A tyrosine on a helix of the target, an RNA methyltransferase from Xanthomonadaceae, lies among several side chains of a 63-residue helical minibinder. All structures and effects described here are computed, and none has been confirmed by experiment.

Target sequence: MSVSQRIRFVLVGTQHPGNIGAAARAMKTMGVSRLVLVAPERALDEDAYRRSAGAEDVLSQAPIFATLGEAVADCTLVIGCTARARRVALEELLPDEGAQRALAKAGEPAEVAFVFGRERTGLTNDELQLCHAADHNASDAESSSHTLAAAVQEVAYEVR

Starting binder: PSIEEQARDFKEFLEKNVKDPNAIRIYERILKREQRRVRQLPPEEREKALAEFIQLLADFILN

Folding the sequences together gives this model.
Amino acid sequence: MSVSQRIRFVLVGTQHPGNIGAAARAMKTMGVSRLVLVAPERALDEDAYRRSAGAEDVLSQAPIFATLGEAVADCTLVIGCTARARRVALEELLPDEGAQRALAKAGEPAEVAFVFGRERTGLTNDELQLCHAADHNASDAESSSHTLAAAVQEVAYEVR
Amino acid sequence: PSIEEQARDFKEFLEKNVKDPNAIRIYERILKREQRRVRQLPPEEREKALAEFIQLLADFILN
């Protein structure tokens, strides 16, 4: 089992199912597949599967949790991927630094999560308090659907 | 094409096909990281390796 198999990509509160599909495709393009969903605003639909094009397995295998705490309960390192860590003092990481820490941690028998927030509003302060570090510039809370998938792809590139 | 030509062409591709300027910046950062990675390869392999990676990103962006 590769070290990247202990690294999960968590999407919290994603507003548009197509963006979940695009994120899954971005992940599979980079050779990673552990997607986790937390409280998506809408159920996965035909648009999500269509936009996942070739990564439908990533969507179908993704567990869905009601809360971030549940989704990361077994993780020893949780990295919040946010443009803004404004209300919680967290160690800030560049995408390659976060990937190096995740790869080092996942080389132990330990689980690691990268967490991405809502397209427009990102992670809440309560959600950020569950994170051990923040990865700045990994996502843009100003909110294009393309930005979420690109941010996921950048982190996936760095951990591959 | 040279590494520099490929990078320039990909930046033009991004501006034509990606509307979100934040997404463009992210893809440009990914490309810069890949340019550094391929420079670790033997010189005769670099241009092909970068071209293959660029094609992978371009296919993702267009589909």

That tyrosine, the target's Tyr157, meets Ile30, Arg33 and Glu34 of binder helix 2 and Phe53 of binder helix 3. Each mutant is built from and compared with the template, the best design up to that point.

## Mutant 1: Tyr27→Arg

Predicted annotation for Tyr27→Arg: affinity-enhancing. In binder helix 2, tyrosine rests against the target's Ala150. Arginine keeps that contact and adds a hydrogen bond to the target's Gln153, so its long stem and polar tip plausibly suit this mixed surface. Elsewhere, binder Ile30 reaches target Gln153 and binder Arg33 gains a salt bridge to target Asp96, while binder Arg29 loses its hydrogen bond to the target's Asn137 backbone. This mutant becomes the template.

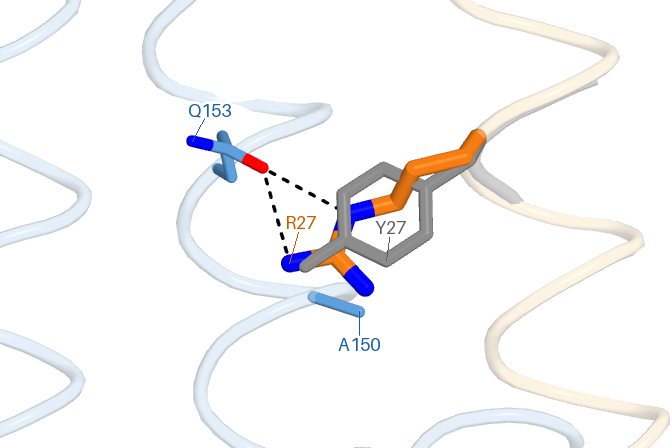
Tyr27→Arg beside target Ala150 and Gln153, with the old side chain gray, the new one orange and target residues blue. These views use one predicted model apiece and draw its polar contacts as dashes; only those that persist from model to model count as bonds in the text.

## Mutant 2: Ile30→Met, Ala58→Ile

Relative to the template, Ile30→Met with Ala58→Ile gives a better predicted binder. Methionine lies against the same target residues as isoleucine: Gln153, Glu154 and Tyr157. Position 58, in helix 3, has no lasting target contact either way, and binder Phe53 loses its packing against target Met30. Flexible methionine may fit more comfortably, but the contacts do not explain the gain or assign it to either mutation. Both enter the template.

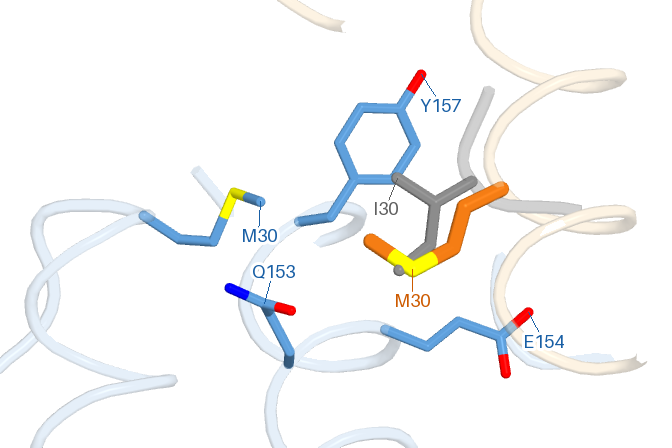
Binder Ile30→Met with target Met30, Gln153, Glu154 and Tyr157.

## Mutant 3: Asn22→Ser

In the model, Asn22→Ser renders the binder about as sticky as before. Asparagine, early in helix 2, leans on the target's Ser139 and Thr147, whereas the shorter serine only grazes target Asp140 and Thr147. The asparagine's packing appears to contribute little. The template stays.

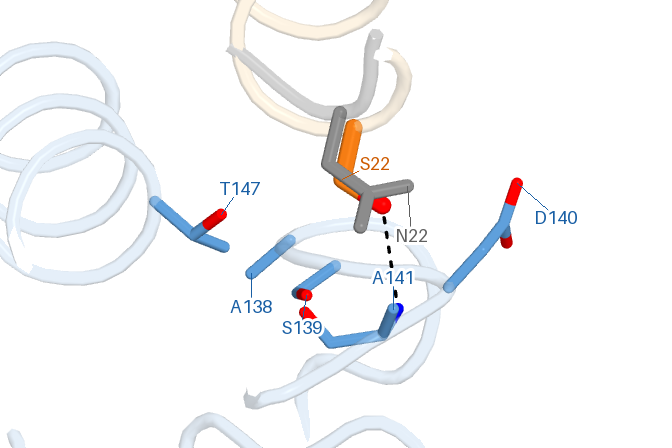
Asn22→Ser near target Ser139, Asp140 and Thr147.

## Mutant 4: Ile3→Leu, Leu56→Lys

Ile3→Leu with Leu56→Lys leaves the binder's predicted hold looser. Position 3, in helix 1, stays clear of the target. In helix 3, Leu56 skims the target's Thr29, Met30 and Gln153, while lysine settles against Thr29 without a charged partner. An unpaired charge may be costly here, though the helix 1 mutation could also matter. Neither is kept.

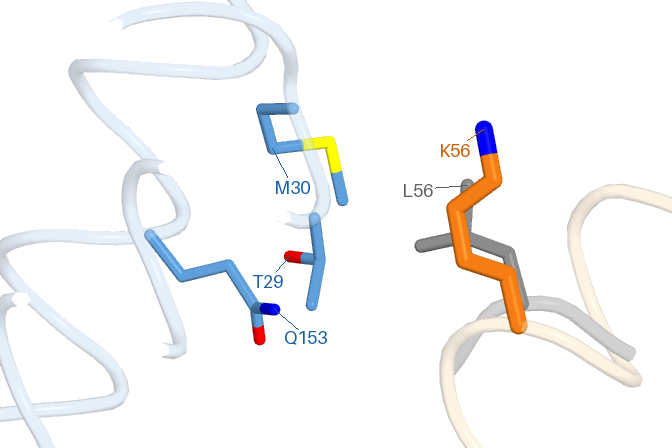
Leu56→Lys with target Thr29, Met30 and Gln153.

## Mutant 5: Asp59→Thr, Phe60→Leu

Put simply, Asp59→Thr with Phe60→Leu is predicted to make the binder stick far less tightly. Position 59 only brushes the target's Arg25, before and after. Phe60, late in helix 3, nestles among target Arg25, Ala26, Thr29 and Gln153, and has a backbone hydrogen bond with that arginine. Leucine loses the bond and the Thr29 contact. It probably fills the space less well, although removing a negative charge near the arginine may also hurt. Both mutations are dropped.

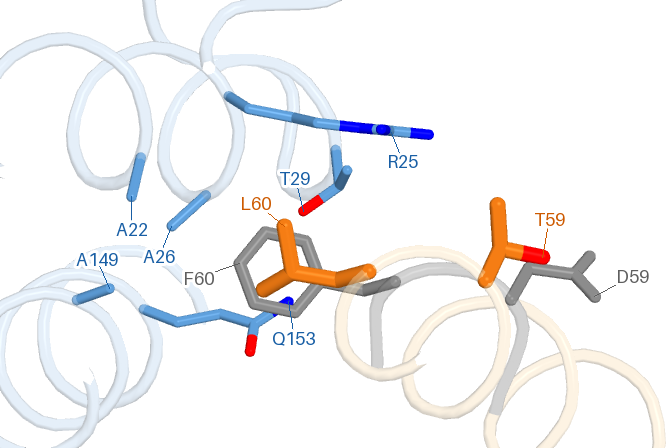
Phe60→Leu and Asp59→Thr with target Arg25, Ala26, Thr29 and Gln153.

## Mutant 6: Phe53→Trp

Predicted annotation for Phe53→Trp: affinity-reducing. Both rings lie against the target's Tyr157, so the contacts do not account for the loss. The larger indole may be awkward to accommodate while reaching nothing new. The template keeps phenylalanine.

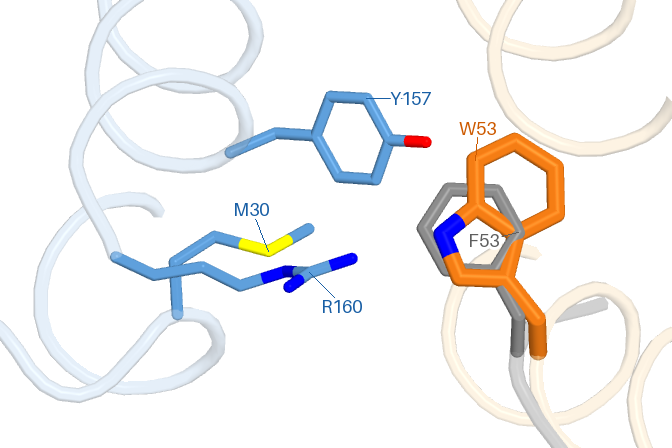
Phe53→Trp with target Met30, Tyr157 and Arg160.

## Mutant 7: Arg29→Lys

Against the template, Arg29→Lys makes a far poorer predicted binder. Lysine preserves this helix 2 position's salt bridge to the target's Glu154 and even adds a hydrogen bond to target Asn137, so the contacts leave the drop unexplained. Arginine's broad, flat guanidinium group may offer a geometry that lysine's amine cannot match. Arginine stays.

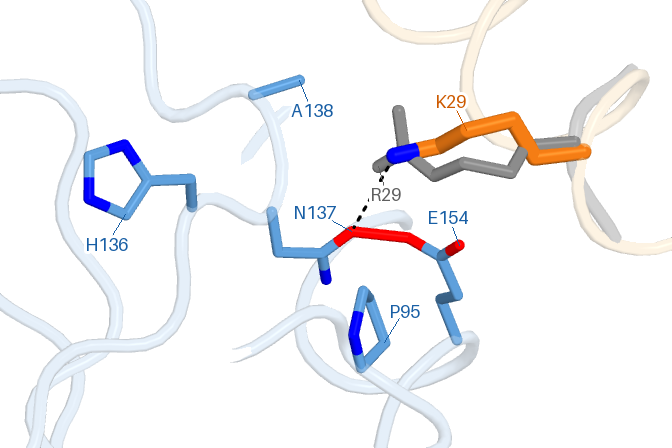
Arg29→Lys with target Pro95, Asn137 and Glu154.

## Mutant 8: Glu34→Leu, Arg37→Lys, Phe60→Ser

Together, Glu34→Leu, Arg37→Lys and Phe60→Ser render the binder far less sticky in the prediction. The mutant cannot be placed reliably on the target, so its contacts are unknown. In the template, Glu34 packs against and hydrogen-bonds to target Tyr157, which Arg37 merely brushes. Leucine has no polar side chain, and serine offers little of Phe60's bulk, so separate parts of the interface may weaken at once. None is kept.

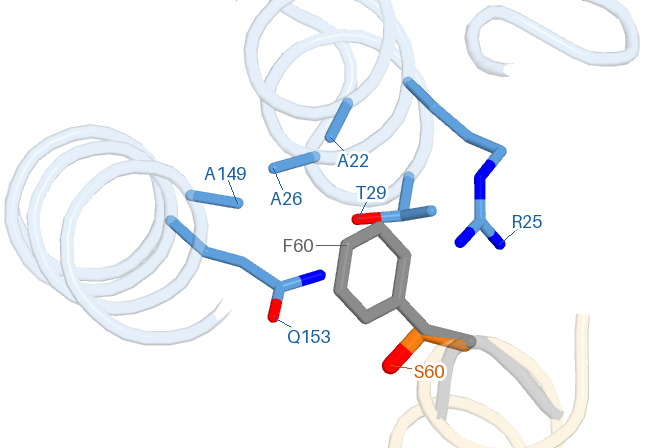
Phe60→Ser, laid onto the earlier design's pose, with target Arg25, Ala26, Thr29 and Gln153.

## Mutant 9: Ala23→Ser, Glu34→Leu, Leu56→His

Ala23→Ser, Glu34→Leu and Leu56→His leave the modelled hold far looser. Again, no dependable binding arrangement emerges. In the template, Ala23 of helix 2 sits against the target's His146, and both it and Leu56 now become more polar. Glu34→Leu is shared with the previous mutant, which casts suspicion on it without isolating it. The template stands.

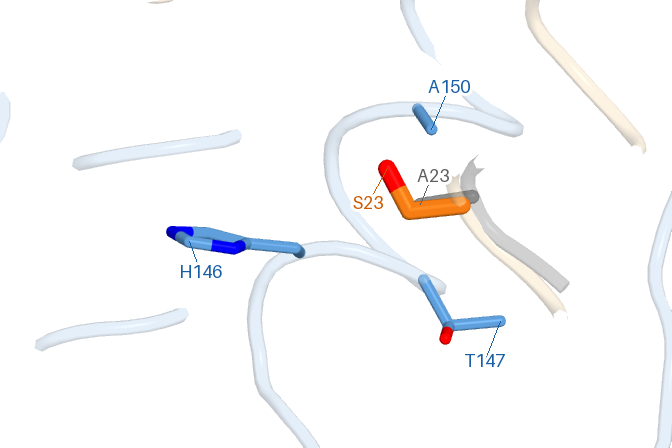
Ala23→Ser with target His146, Thr147 and Ala150.

## Mutant 10: Asn22→Val, Glu34→Gln, Leu56→Ile

With Asn22→Val, Glu34→Gln and Leu56→Ile, the binder is expected to stick far less tightly. Valine keeps the contact with target Thr147 but not Ser139. Glutamine retains packing and a hydrogen bond with target Tyr157 but loses the backbone one, and isoleucine only skims target Met30. Binder Asp20 loses its bond to the target's Thr147 backbone, and binder Ala23 leaves target His146. A new salt bridge from binder Arg37 to target Glu158 apparently cannot offset these scattered losses. All three mutations are dropped.

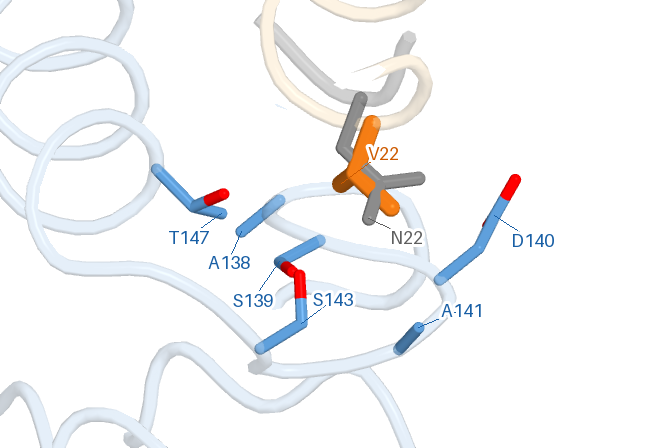
Asn22→Val near target Ser139, Asp140 and Thr147.

## Mutant 11: Ala23→Lys, Arg27→Tyr, Leu57→Val

Predicted annotation for Ala23→Lys, Arg27→Tyr and Leu57→Val: strongly affinity-reducing. Lysine adds a hydrogen bond to the target's His146 backbone and packs against Thr147 too. Tyrosine forfeits the bond to target Gln153, and valine loses Leu57's light touch on target Met30 and Gln153. Binder Asn22 and Ile26 gain contact with target Asp140, and Asn22 bonds to target Ser143, but binder Asp20 loses its bonds to target Thr147. Reversing the first mutant's gain probably explains part of the fall. The template is unchanged.

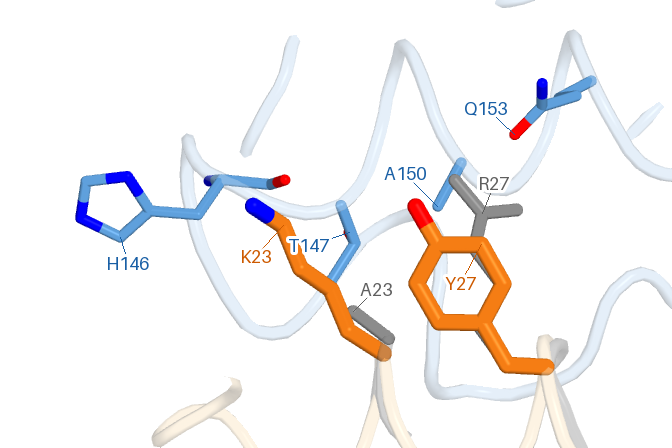
Ala23→Lys and Arg27→Tyr with target His146, Thr147, Ala150 and Gln153.

## Mutant 12: Phe53→Met, Leu57→Val, Phe60→Met

Compared with the template, Phe53→Met, Leu57→Val and Phe60→Met yield a much poorer predicted binder. Met53 still meets target Tyr157, and Val57 only grazes target Gln153. Met60 reaches target Ala22 but gives up the Thr29 contact and the backbone bond with Arg25. Binder Leu56 gains packing against target Met30, while helix 2 loses some against target Gln153 and Tyr157. Trimming several helix 3 side chains together may unsettle the whole binding face. None is carried forward.

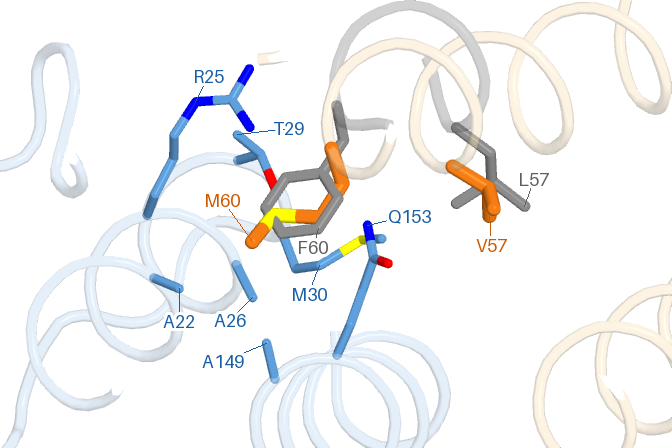
Phe60→Met and Leu57→Val with target Ala22, Arg25, Thr29, Met30 and Gln153.

## Mutant 13: Asp20→Ser, Asn22→Ala, Ala23→Glu

As modelled, Asp20→Ser, Asn22→Ala and Ala23→Glu render the binder stickier. In the loop before helix 2, Asp20 hydrogen-bonds to the target's Thr147, whereas serine just brushes target Ser144 and Thr147. Ala22 only skims target Asp140 and Thr147, and position 23 trades target His146 for Ala150. The contacts do not explain the gain, though alanine and glutamate both favor helices and may steady the start of helix 2. All three enter the template, with no individual credit.

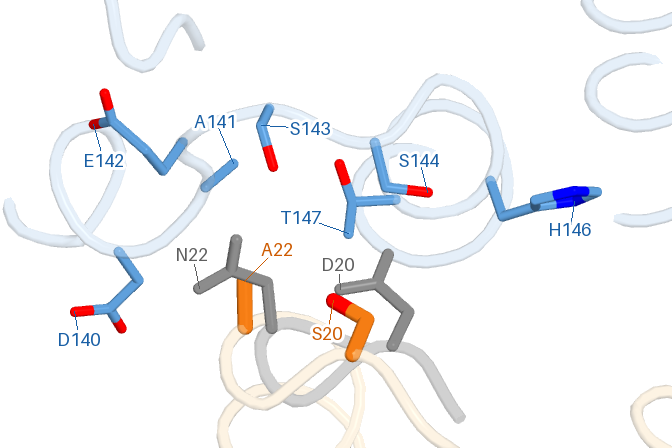
Asn22→Ala and Asp20→Ser with target Asp140, Ser144, His146 and Thr147.

## Mutant 14: Phe53→Met

Phe53→Met leaves the predicted hold about as it was. Methionine keeps the contact with target Tyr157 and adds one with target Met30. An aromatic ring therefore seems optional here, and the loss in mutant 12 more likely involves its other mutations, although the template has since changed. Phenylalanine stays.

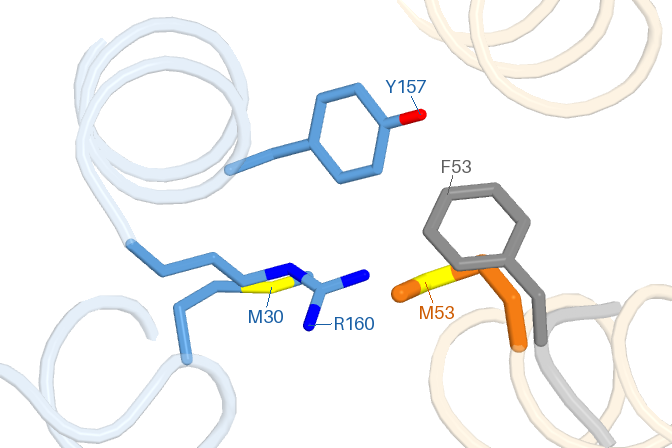
Phe53→Met with target Met30, Tyr157 and Arg160.

## Mutant 15: Arg33→Met

In plain terms, Arg33→Met is predicted to make the binder stick far less tightly. Arginine lies against the target's Asp96 and Tyr157 and forms salt bridges with Asp96 and Glu158. Methionine packs against target Glu154, Tyr157 and Glu158 but cannot pair with their polar groups, a likely reason for the loss. New hydrogen bonds from binder Ser20 to target Thr147 and from binder Arg29 to the target's Asn137 backbone do not compensate. The mutation is dropped.

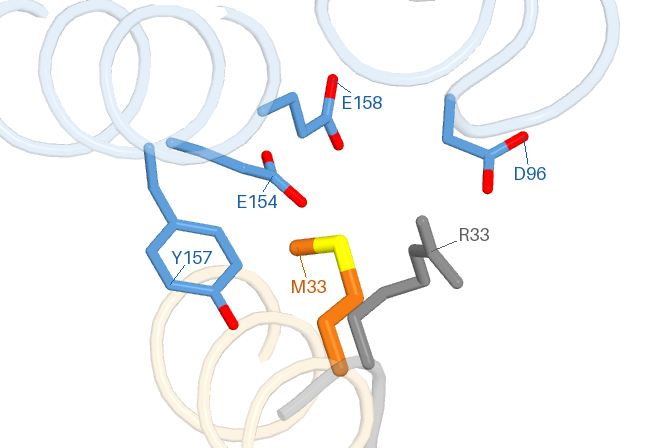
Arg33→Met with target Asp96, Glu154, Tyr157 and Glu158.

## Mutant 16: Arg33→Asn

Predicted annotation for Arg33→Asn: affinity-reducing. Asparagine loses arginine's salt bridges and packing but hydrogen-bonds to target Glu158. Binder Ser20 again bonds to target Thr147, and binder Arg29 meets target Pro95. The loss is milder than with methionine, suggesting that this acidic patch prefers a polar group to a greasy one, and a positive charge to either. The template keeps arginine.

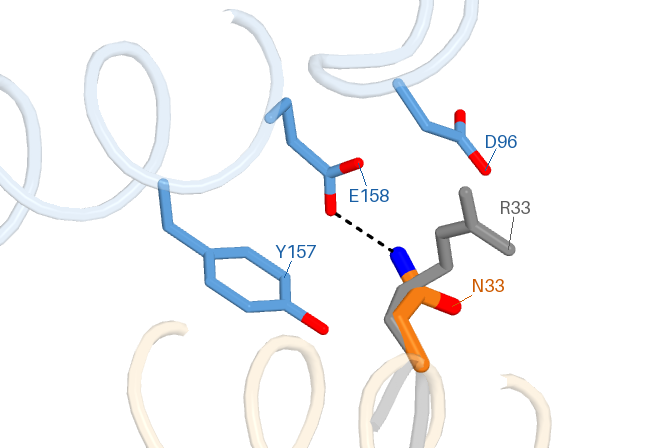
Arg33→Asn with target Asp96, Tyr157 and Glu158.

## Mutant 17: Arg27→Phe, Glu34→Lys, Phe53→Leu

Relative to the template, Arg27→Phe, Glu34→Lys and Phe53→Leu make a far poorer predicted binder. The model finds no trustworthy placement for it. Phenylalanine cannot supply Arg27's hydrogen bond to target Gln153, lysine reverses the charge beside target Tyr157, and leucine offers that tyrosine less surface. Any of these could contribute, and none is kept.

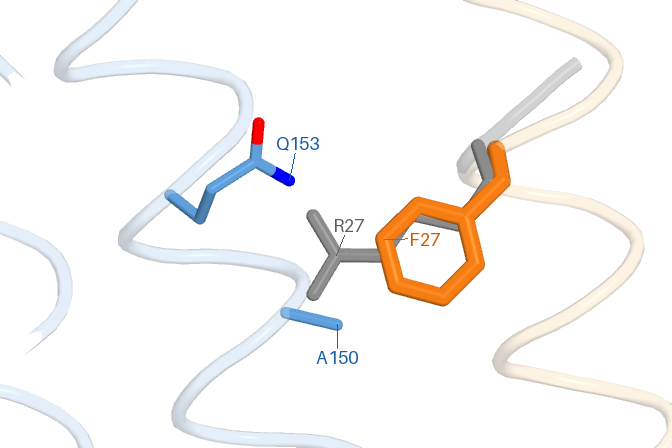
Arg27→Phe with target Ala150 and Gln153.

## What the target wants

The best design is mutant 13, which carries Asp20→Ser, Asn22→Ala, Ala23→Glu, Tyr27→Arg, Ile30→Met and Ala58→Ile. It is predicted to bind far better than the starting design, with a confidently modelled interface.

Final binder: PSIEEQARDFKEFLEKNVKSPAEIRIRERMLKREQRRVRQLPPEEREKALAEFIQLLIDFILN

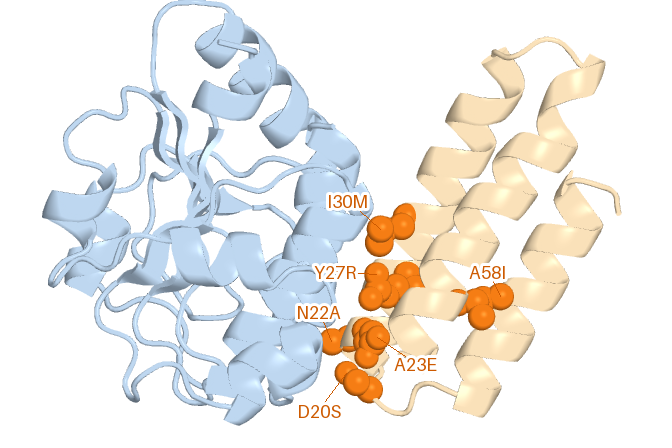
The whole final complex, with the target pale blue, the binder pale orange and side chains that differ from the start as orange spheres.

The predictions favor arginines along binder helix 2, and single mutations support each of three positions. Arg27 reaches target Gln153, Arg29 pairs with target Asp140 and Glu154, and Arg33 bridges target Asp96 and Glu158. The binder's own Arg25 also pairs with target Asp140, but is untested.

Nonpolar packing completes the interface, with binder Ile26 against target Ala150 and Ala151, and binder Met30 against target Gln153, Glu154 and Tyr157. Beside that tyrosine, binder position 53 accepts phenylalanine or methionine. The predictions also favor keeping binder Glu34 at the tyrosine and binder Phe60 against target Arg25 and Ala26, though each is only ever replaced alongside other mutations. Binder positions 20 and 22 can be small and make little contact.

The changes to avoid, as modelled, are lysine at binder position 29, uncharged side chains at 33, tryptophan at 53 and, less certainly, smaller side chains at 60 or the loss of glutamate at 34.